# Recognizing a charged and aromatic face on a four helix bundle

Charged side chains are at home in water, so pairing them across an interface repays only part of the cost of burying them. Aromatic rings, by contrast, favor close nonpolar cover. This site, on a four helix bundle protein from a Candidatus Bathyarchaeota archaeon, presents both, with arginines, lysines and acids surrounding exposed rings.

The target sequence is: MPRRPKTRKRKSGYMYFIADGISSRMNIEEIVKVVFSKGESYRRAAYIILEEVKRLAAMSGRTTPTYNITSDEMSEFIKRKFGRRRRSLAYKVLFEFLIPLGMMKYSPDEKRYFLSREFALALKRIGDSYLRWLETA

The starting design, a 72-residue helical minibinder, is: MTIEEMKEEIFELYELADEVDAPDPIFDLIDELVEEFYQLITSGDMSDEAIVKKFAKKAEEIKEKLEERKEQ

Predicted starting complex, target first:
């Protein structure tokens, strides 16, 4: 029997939060808990990747235009922090979530990963759009 | 075969590699494959059909290496 044709699978998780629980003083662990409201392993992986990229980049003085590390450095810390069994999970979270959300960016020409401001800018655009909708004529 | 089905096959390579206790260089090859695959998906330089064809071949080459080790 052939397998049933697969509909395009969407990451069906969603971001959930209560507005009163959001502040400008949240640390990255609290931010990731909001972004990955369901999915403990994805949340944990995202936290590890974001923290380790920032730490490694800071240690090497690579902070411009944003904190960044090489592809080799990414691979090495994923091996160290995730081991062989969770390497797939780490790369899946990176490419299917962190990069599309704009928390990370990959530059293939430089073979380098950057922490990205685009996540914050996208959320601002959503907020601004909602305020305009409230004011619409 | 769709891009989404190709993604699944590529990520399954990690599971197969772990199952057969592949050496680290094989895992490193899979990492590079993932990076290249996502670069091509986002660049728009190749059609989805061409991307799937290219990466199906690359994935099969890795699978053959892993299947040989499975017989050990």
């Amino acid at each position: 029997m052939p397998r049933r044709p697969k509909t395009r699978k969407r990451k069906s998780g969603y971001m959930y939060f209560i507005a009163d629980g959001i502040s400008s003083r949240m640390n990255i662990e609290e931010i990731v808990k909001v972004v990955f409201s369901k999915g403990e392993s994805y949340r944990r992986a995202a936290y590890i990747i974001l923290e380790e990229v920032k730490r490694l980049a800071a240690m090497s003085g690579r902070t411009t235009p944003t904190y960044n590390i090489t592809s080799d450095e990414m691979s090495e810390f994923i091996k160290r922090k995730f081991g062989r069994r969770r390497r797939s999970l780490a790369y899946k979270v990176l490419f299917e979530f962190l990069i599309p959300l704009g928390m990370m960016k990959y530059s293939p020409d430089e073979k380098r990963y950057f922490l990205s401001r685009e996540f914050a800018l996208a959320l601002k655009r959503i907020g601004d759009s909602y305020l305009r909708w409230l004011e619409t004529a | 075969m769709t891009i989404e089905e190709m993604k699944e096959e590529i990520f399954e390579l990690y599971e197969l590699a772990d199952e057969v206790d592949a050496p680290d260089p094989i895992f490193d090859l899979i990492d590079e494959l993932v990076e290249e695959f996502y670069q091509l998906i986002t660049s728009g330089d190749m059609s989805d059909e061409a991307i799937v064809k290219k990466f199906a071949k690359k994935a099969e080459e890795i699978k053959e290496k892993l299947e040989e080790r499975k017989e050990q």

Every structure and binding outcome here is a prediction, with no affinity measurement behind it. All mutations are in the binder, and each trial modifies the current lead, initially the starting design.

## Trial 1

The mutations are E to M at position 4, F to V at 27 and D to E at 31. E4 has no steady contact, F27 lies against target R84 and R87, and D31 engages target S75, R87 and Y91.

By the model, the variant is far less likely to bind, and it is discarded. No reliable pose emerges. Valine may leave the arginine stems uncovered, or glutamate may misplace its charge.

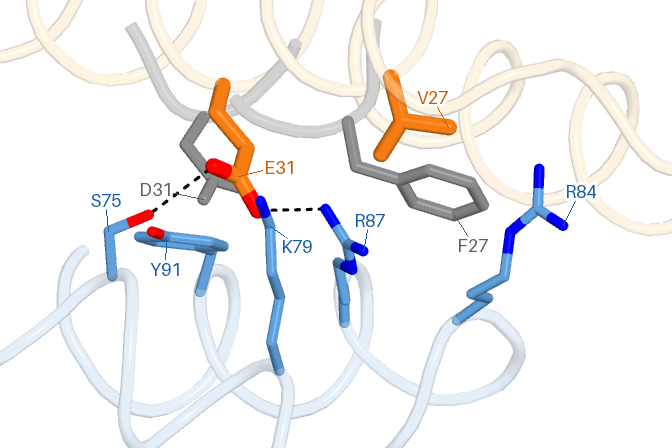
Binder D to E at 31 and F to V at 27 near target S75, R84, R87 and Y91, with old side chains gray, new ones orange and target residues blue. Here and below, any dashes link polar atoms that lie close in one sampled model; the text counts only contacts that most of the models share.

## Trial 2

Leucine enters three times: E to L at position 8, Y to L at 14 and E to L at 35. E8 lacks a steady partner, Y14 rests on target R87 and S88, and E35 hydrogen-bonds to target S71 and Y113 while covering F95 and Y106.

The model finds binding far less likely, so the current lead stands. The complex has no dependable arrangement, perhaps because leucine replaces neither a flat ring nor a hydrogen-bond acceptor.

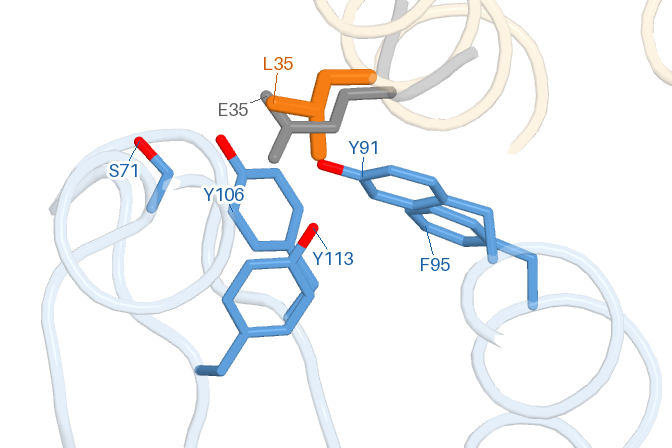
Binder E to L at 35 near target S71, F95, Y106 and Y113.

## Trial 3

This trial makes F to Y at position 11 and D to E at 21. F11 contacts target Y91 and K92; D21 forms a salt bridge with target R84.

The pair is less likely to bind in the model and is dropped. Y11 hydrogen-bonds to target E96 but leaves Y91, E21 only grazes R84, and binder E35 loses its aromatic packing. One new hydrogen bond apparently cannot offset these losses.

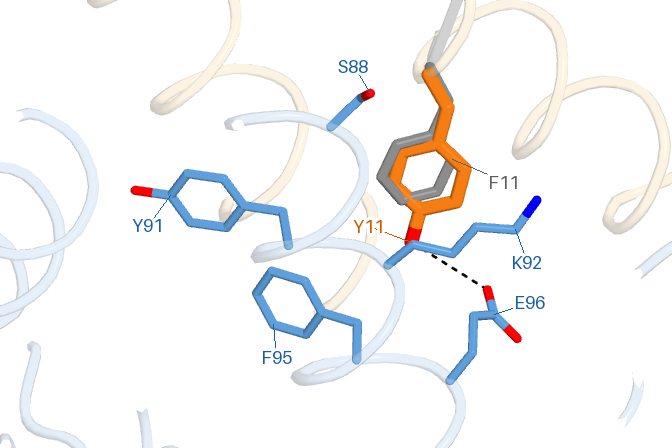
Binder F to Y at 11 near target Y91, K92, F95 and E96.

## Trial 4

Next come D to N at position 24, D to A at 31 and V to I at 34. D24 pairs with target K79 and R84, D31 engages target S75, R87 and Y91, and V34 touches target F95.

Predicted to be far more likely to bind, this variant becomes the current lead. The pose shifts, and A31, I34 and F11 all meet target F95, while N24 hydrogen-bonds to target R87. Shedding two carboxylates may let a nonpolar cluster close around the ring, though no single mutation can claim the gain.

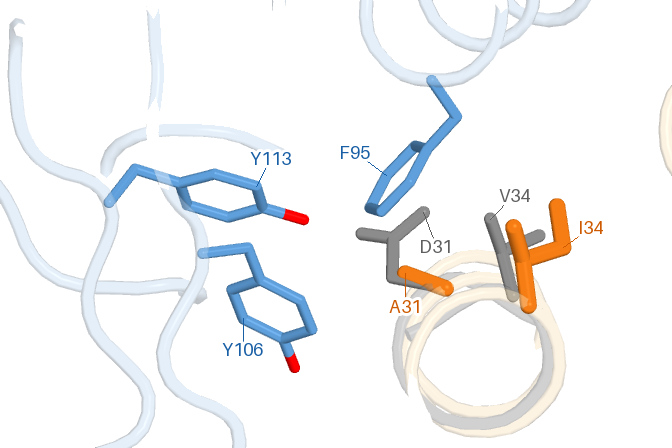
Binder D to A at 31 and V to I at 34 near target F95, Y106 and Y113, with the old binder laid onto the new pose.

## Trial 5

The changes are F to Y at position 27 and E to D at 32. F27 sits against target R87 and Y91; E32 touches target Y106 and pairs with K111.

Binding becomes less likely, by the model, and neither is kept. The binder docks differently, with Y27 on target R84 and D32 unpartnered. The contacts do not reveal which mutation moves it.

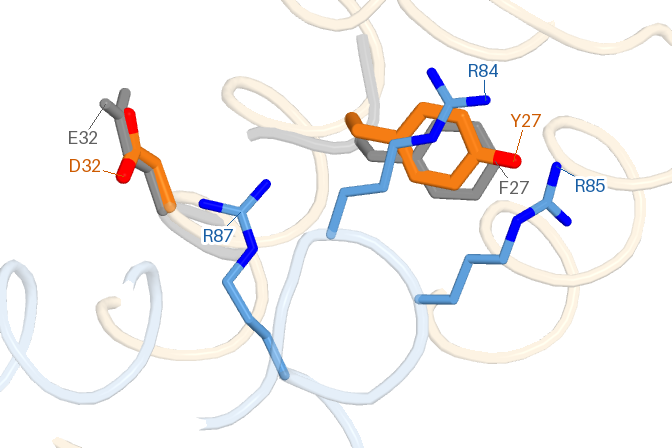
Binder F to Y at 27 and E to D at 32, with target R84, R85 and R87 and the old binder laid onto the new pose.

## Trial 6

Here the mutations are D to N at position 18, N to E at 24 and F to Y at 27. D18 ties into target R85, R87 and S88 through packing, hydrogen bonds and an R87 salt bridge. N24 meets target S75 and R87; F27 covers target R87 and Y91.

The model rates the variant far less likely to bind, and it is set aside. In a shifted pose, N18 keeps only target R85 and Y27 leaves Y91, although E24 pairs with R87. Losing the aspartate's network is a plausible cause.

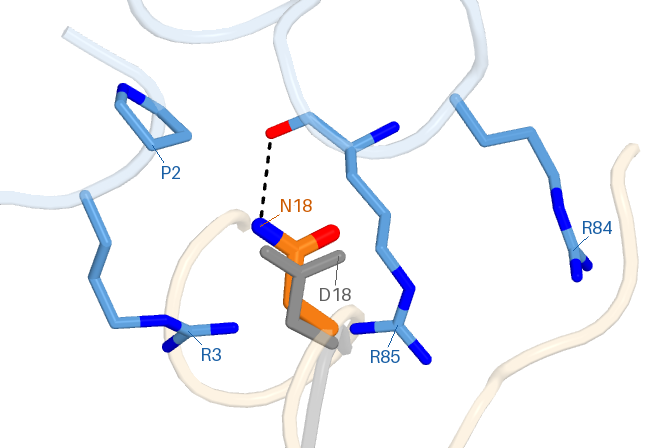
Binder D to N at 18 near target R84 and R85, with the old binder laid onto the new pose.

## Trial 7

This set comprises E to K at position 4, K to L at 7, E to D at 8 and E to D at 35. E4 and K7 brush target R8 and E96 respectively, E8 pairs with target R8, and E35 lies across target Y106 and P108.

The current lead stays, since the variant is less likely to bind by the model. The R8 salt bridge disappears, L7 finds no partner, and D35 retains Y106 without P108. The shorter acids may lack reach.

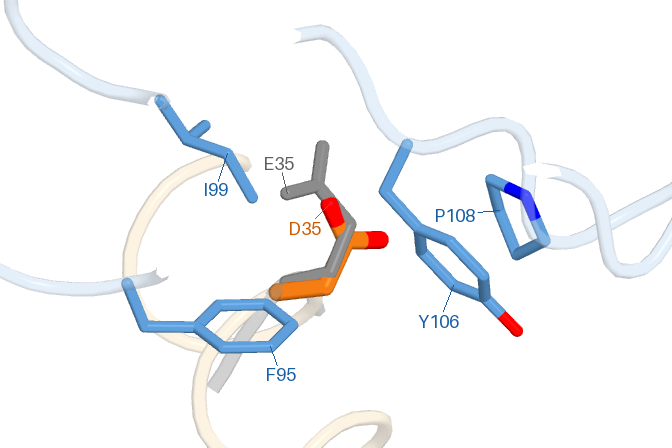
Binder E to D at 35 near target F95, Y106 and P108.

## Trial 8

The mutations are N to W at position 24 and E to V at 32. N24 touches target S75 and hydrogen-bonds to R87; E32 engages target Y106 and K111.

This design is far less likely to bind, according to the model, and goes no further. No pose can be trusted. Tryptophan may crowd a polar spot, and valine cannot form a salt bridge.

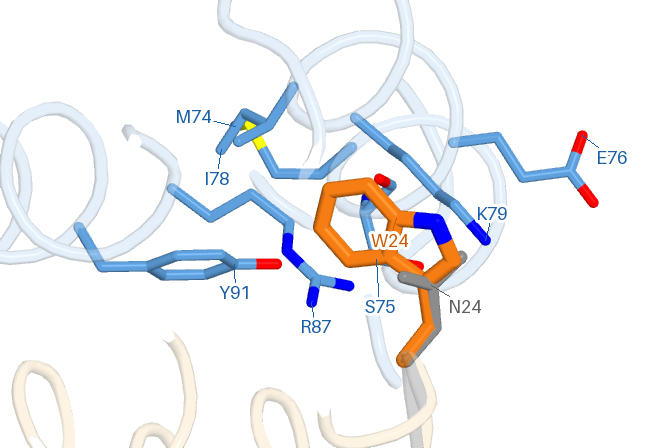
Binder N to W at 24 near target S75, K79 and R87, with the variant laid onto the earlier pose.

## Trial 9

This trial pairs E to Q at position 4 with E to V at 35. E4 skims target R8, and E35 rests on target Y106 and P108.

The modelled chance of binding falls, leaving the current lead in place. Q4 has no lasting contact, while V35 keeps both partners and adds target F95. The contacts do not readily explain the decline, though valine's weak helix preference could contribute.

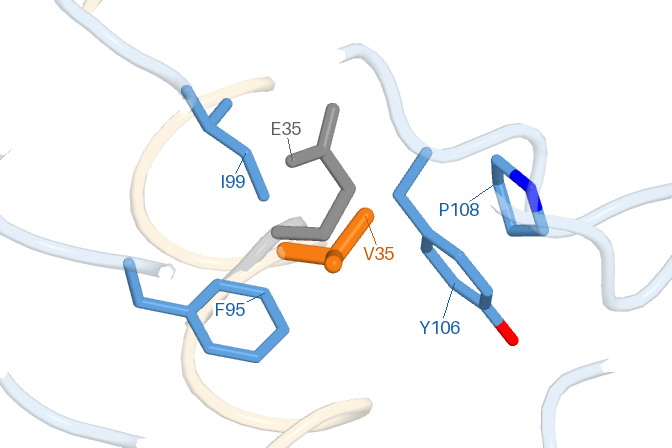
Binder E to V at 35 near target F95, Y106 and P108.

## Trial 10

The changes are E to D at position 15 and F to W at 27. E15 forms a salt bridge with target K92, and F27 covers target R87 and Y91.

By the model, binding is less likely, and both are dropped. The binder adopts another pose, with D15 unpartnered and W27 on target R84 and R85. The indole may be too broad for the original seat.

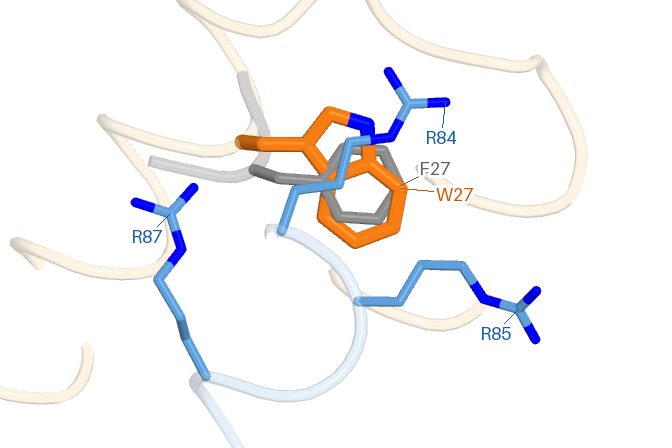
Binder F to W at 27 near target R84, R85 and R87, with the old binder laid onto the new pose.

## Trial 11

The mutations are Y to F at position 14, F to Y at 27, D to N at 28 and E to Q at 35. Y14 touches target S88 and Y91, F27 target R87 and Y91, and E35 target Y106 and P108. D28 sits near a like charge, target D72.

The model judges this variant more likely to bind, making it the current lead. N28 hydrogen-bonds to target D72 and S75, plausibly turning repulsion into attraction. F14, Y27 and Q35 preserve the old packing, and Y27 adds a hydrogen bond to target R87. Since Y27 also appears in trials 5 and 6, its value may depend on its neighbors.

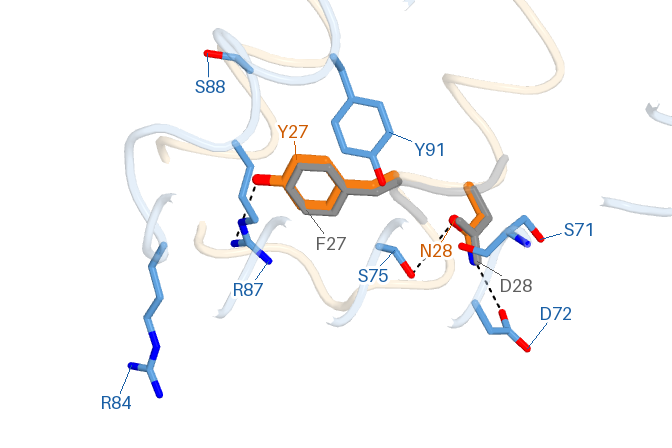
Binder D to N at 28 and F to Y at 27 near target D72, S75, R87 and Y91.

## Trial 12

Next are F to W at position 11, E to A at 12, Y to R at 27 and N to L at 28. F11 contacts target K92, F95 and E96, and E12 target K6. Y27 engages target R87 and Y91, and N28 target S71, D72 and S75.

Far less likely to bind in the model, the variant is abandoned. The pose shifts and W11 gains contacts, but A12 loses its partner and L28 forms no hydrogen bonds. R27 brings positive charge beside target R87, a probable penalty.

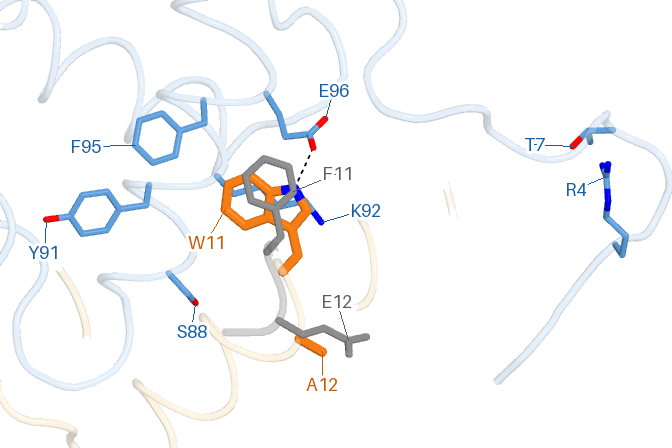
Binder F to W at 11 and E to A at 12 near target Y91, K92, F95 and E96.

## Trial 13

This trial makes D to N at position 18, A to V at 22 and K to Y at 70. D18 contacts target R85, R87 and S88, the A22 backbone hydrogen-bonds to target R87, and K70 has no steady contact.

The prediction is that binding is far less likely; the current lead remains. No credible pose forms. The result echoes trial 6 and suggests that position 18 needs its charge, although valine could also distort the binder's loop.

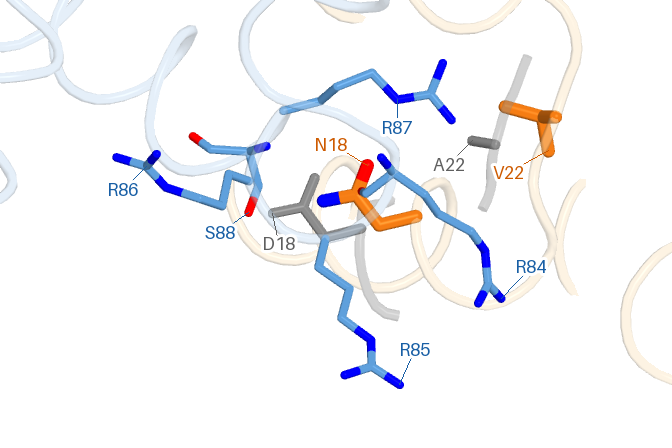
Binder D to N at 18 and A to V at 22 near target R85, R87 and S88.

## Trial 14

The mutations are F to Y at position 11, E to F at 15, A to L at 22 and I to L at 34. F11 meets target K92, F95 and E96, and E15 grazes target S88. A22 bonds to target R87 through its backbone, and I34 touches target F95.

The model makes this combination far less likely to bind, and it is not retained. Most contacts survive, Y11 hydrogen-bonds to the target E96 backbone, and binder Y38 loses its bond to the target F95 backbone. These small differences leave the large decline unexplained.

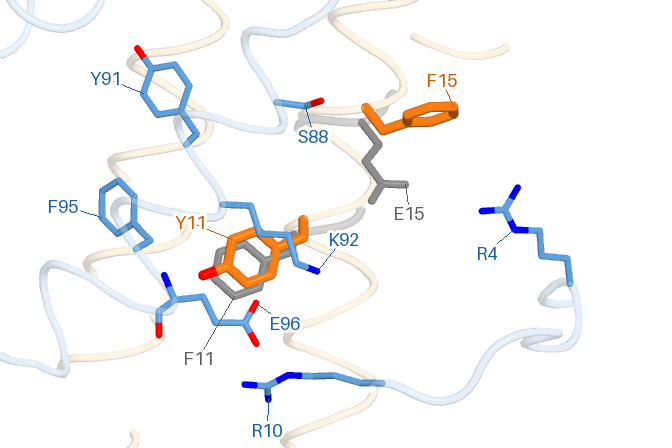
Binder F to Y at 11 and E to F at 15 near target S88, K92, F95 and E96.

## Trial 15

The changes are E to D at position 32 and Y to R at 38. E32 engages target Y106 and K111; Y38 lies on target F95 and hydrogen-bonds to its backbone.

This variant is more likely to bind, by the model, and takes over as the current lead. D32 keeps the hydrogen bond and salt bridge, unlike its unpartnered state in trial 5. R38 only brushes the target, while Q35 gains packing on target F95 and a bond to the Y106 backbone. Either mutation may help Q35 settle closer.

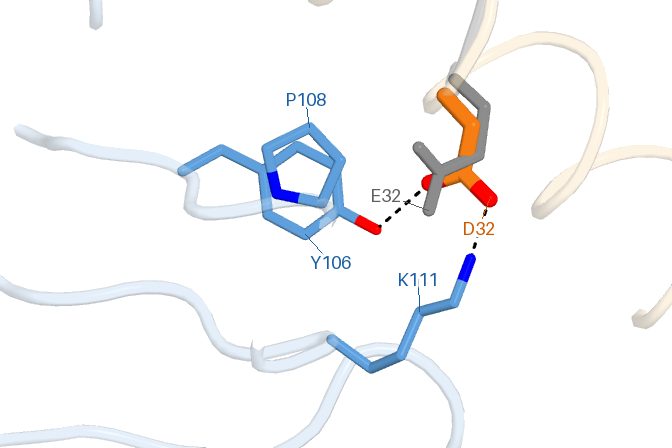
Binder E to D at 32 near target Y106, P108 and K111.

## Trial 16

The mutations are E to R at position 8, F to A at 11, D to P at 21 and Q to N at 35. E8 lies near acidic target E96, and F11 covers target K92, F95 and E96. D21 pairs with target R84 and R87, and Q35 spans target F95, Y106 and P108.

Binding is far less likely in the model, so none is kept. No convincing pose remains. Removing a ring, salt bridges and side-chain reach together probably outweighs any relief of repulsion.

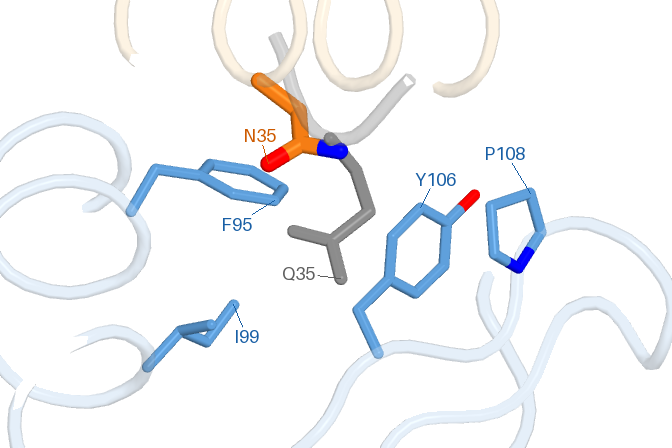
Binder Q to N at 35 near target F95, Y106 and P108.

## What the target wants

The best design comes from trial 15 and carries the mutations of trials 4, 11 and 15. By the model, it is far more likely to bind than the start, with a confidently predicted interface.

Its sequence is: MTIEEMKEEIFELFELADEVDAPNPIYNLIADLIQEFRQLITSGDMSDEAIVKKFAKKAEEIKEKLEERKEQ

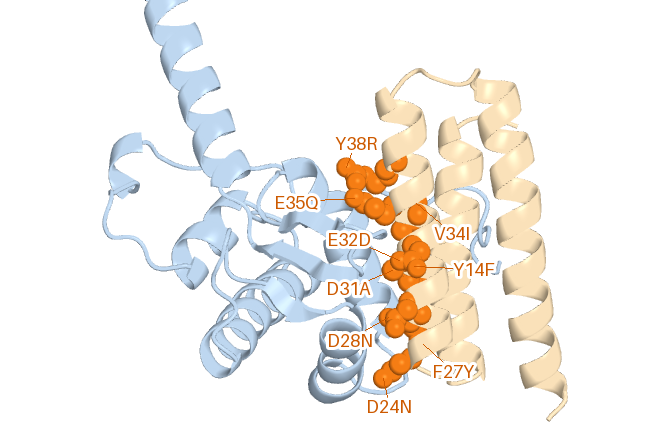
The final complex, with the target pale blue, the binder pale orange and side chains that differ from the start as orange spheres.

The predictions favor nonpolar cover for target F95, supplied by binder F11, a small A31 and I34. Binder rings at 14 and 27 cover target Y91. Acids belong where the target is basic: binder D18 and D21 beside target R84 to R87, and binder D32 beside target K111. Neutral amides suit the mixed polar surface, with binder N24 at target E76, binder N28 at target D72 and S75, and the longer Q35 reaching target Y106 and P108.

The predictions disfavor variants that neutralize binder position 18, replace F11, shorten position 35, enlarge position 24, or put valine, tryptophan or arginine at 27. Because mutations always arrive in groups, these preferences are inferences about combinations, and extra contacts alone do not ensure better predicted binding.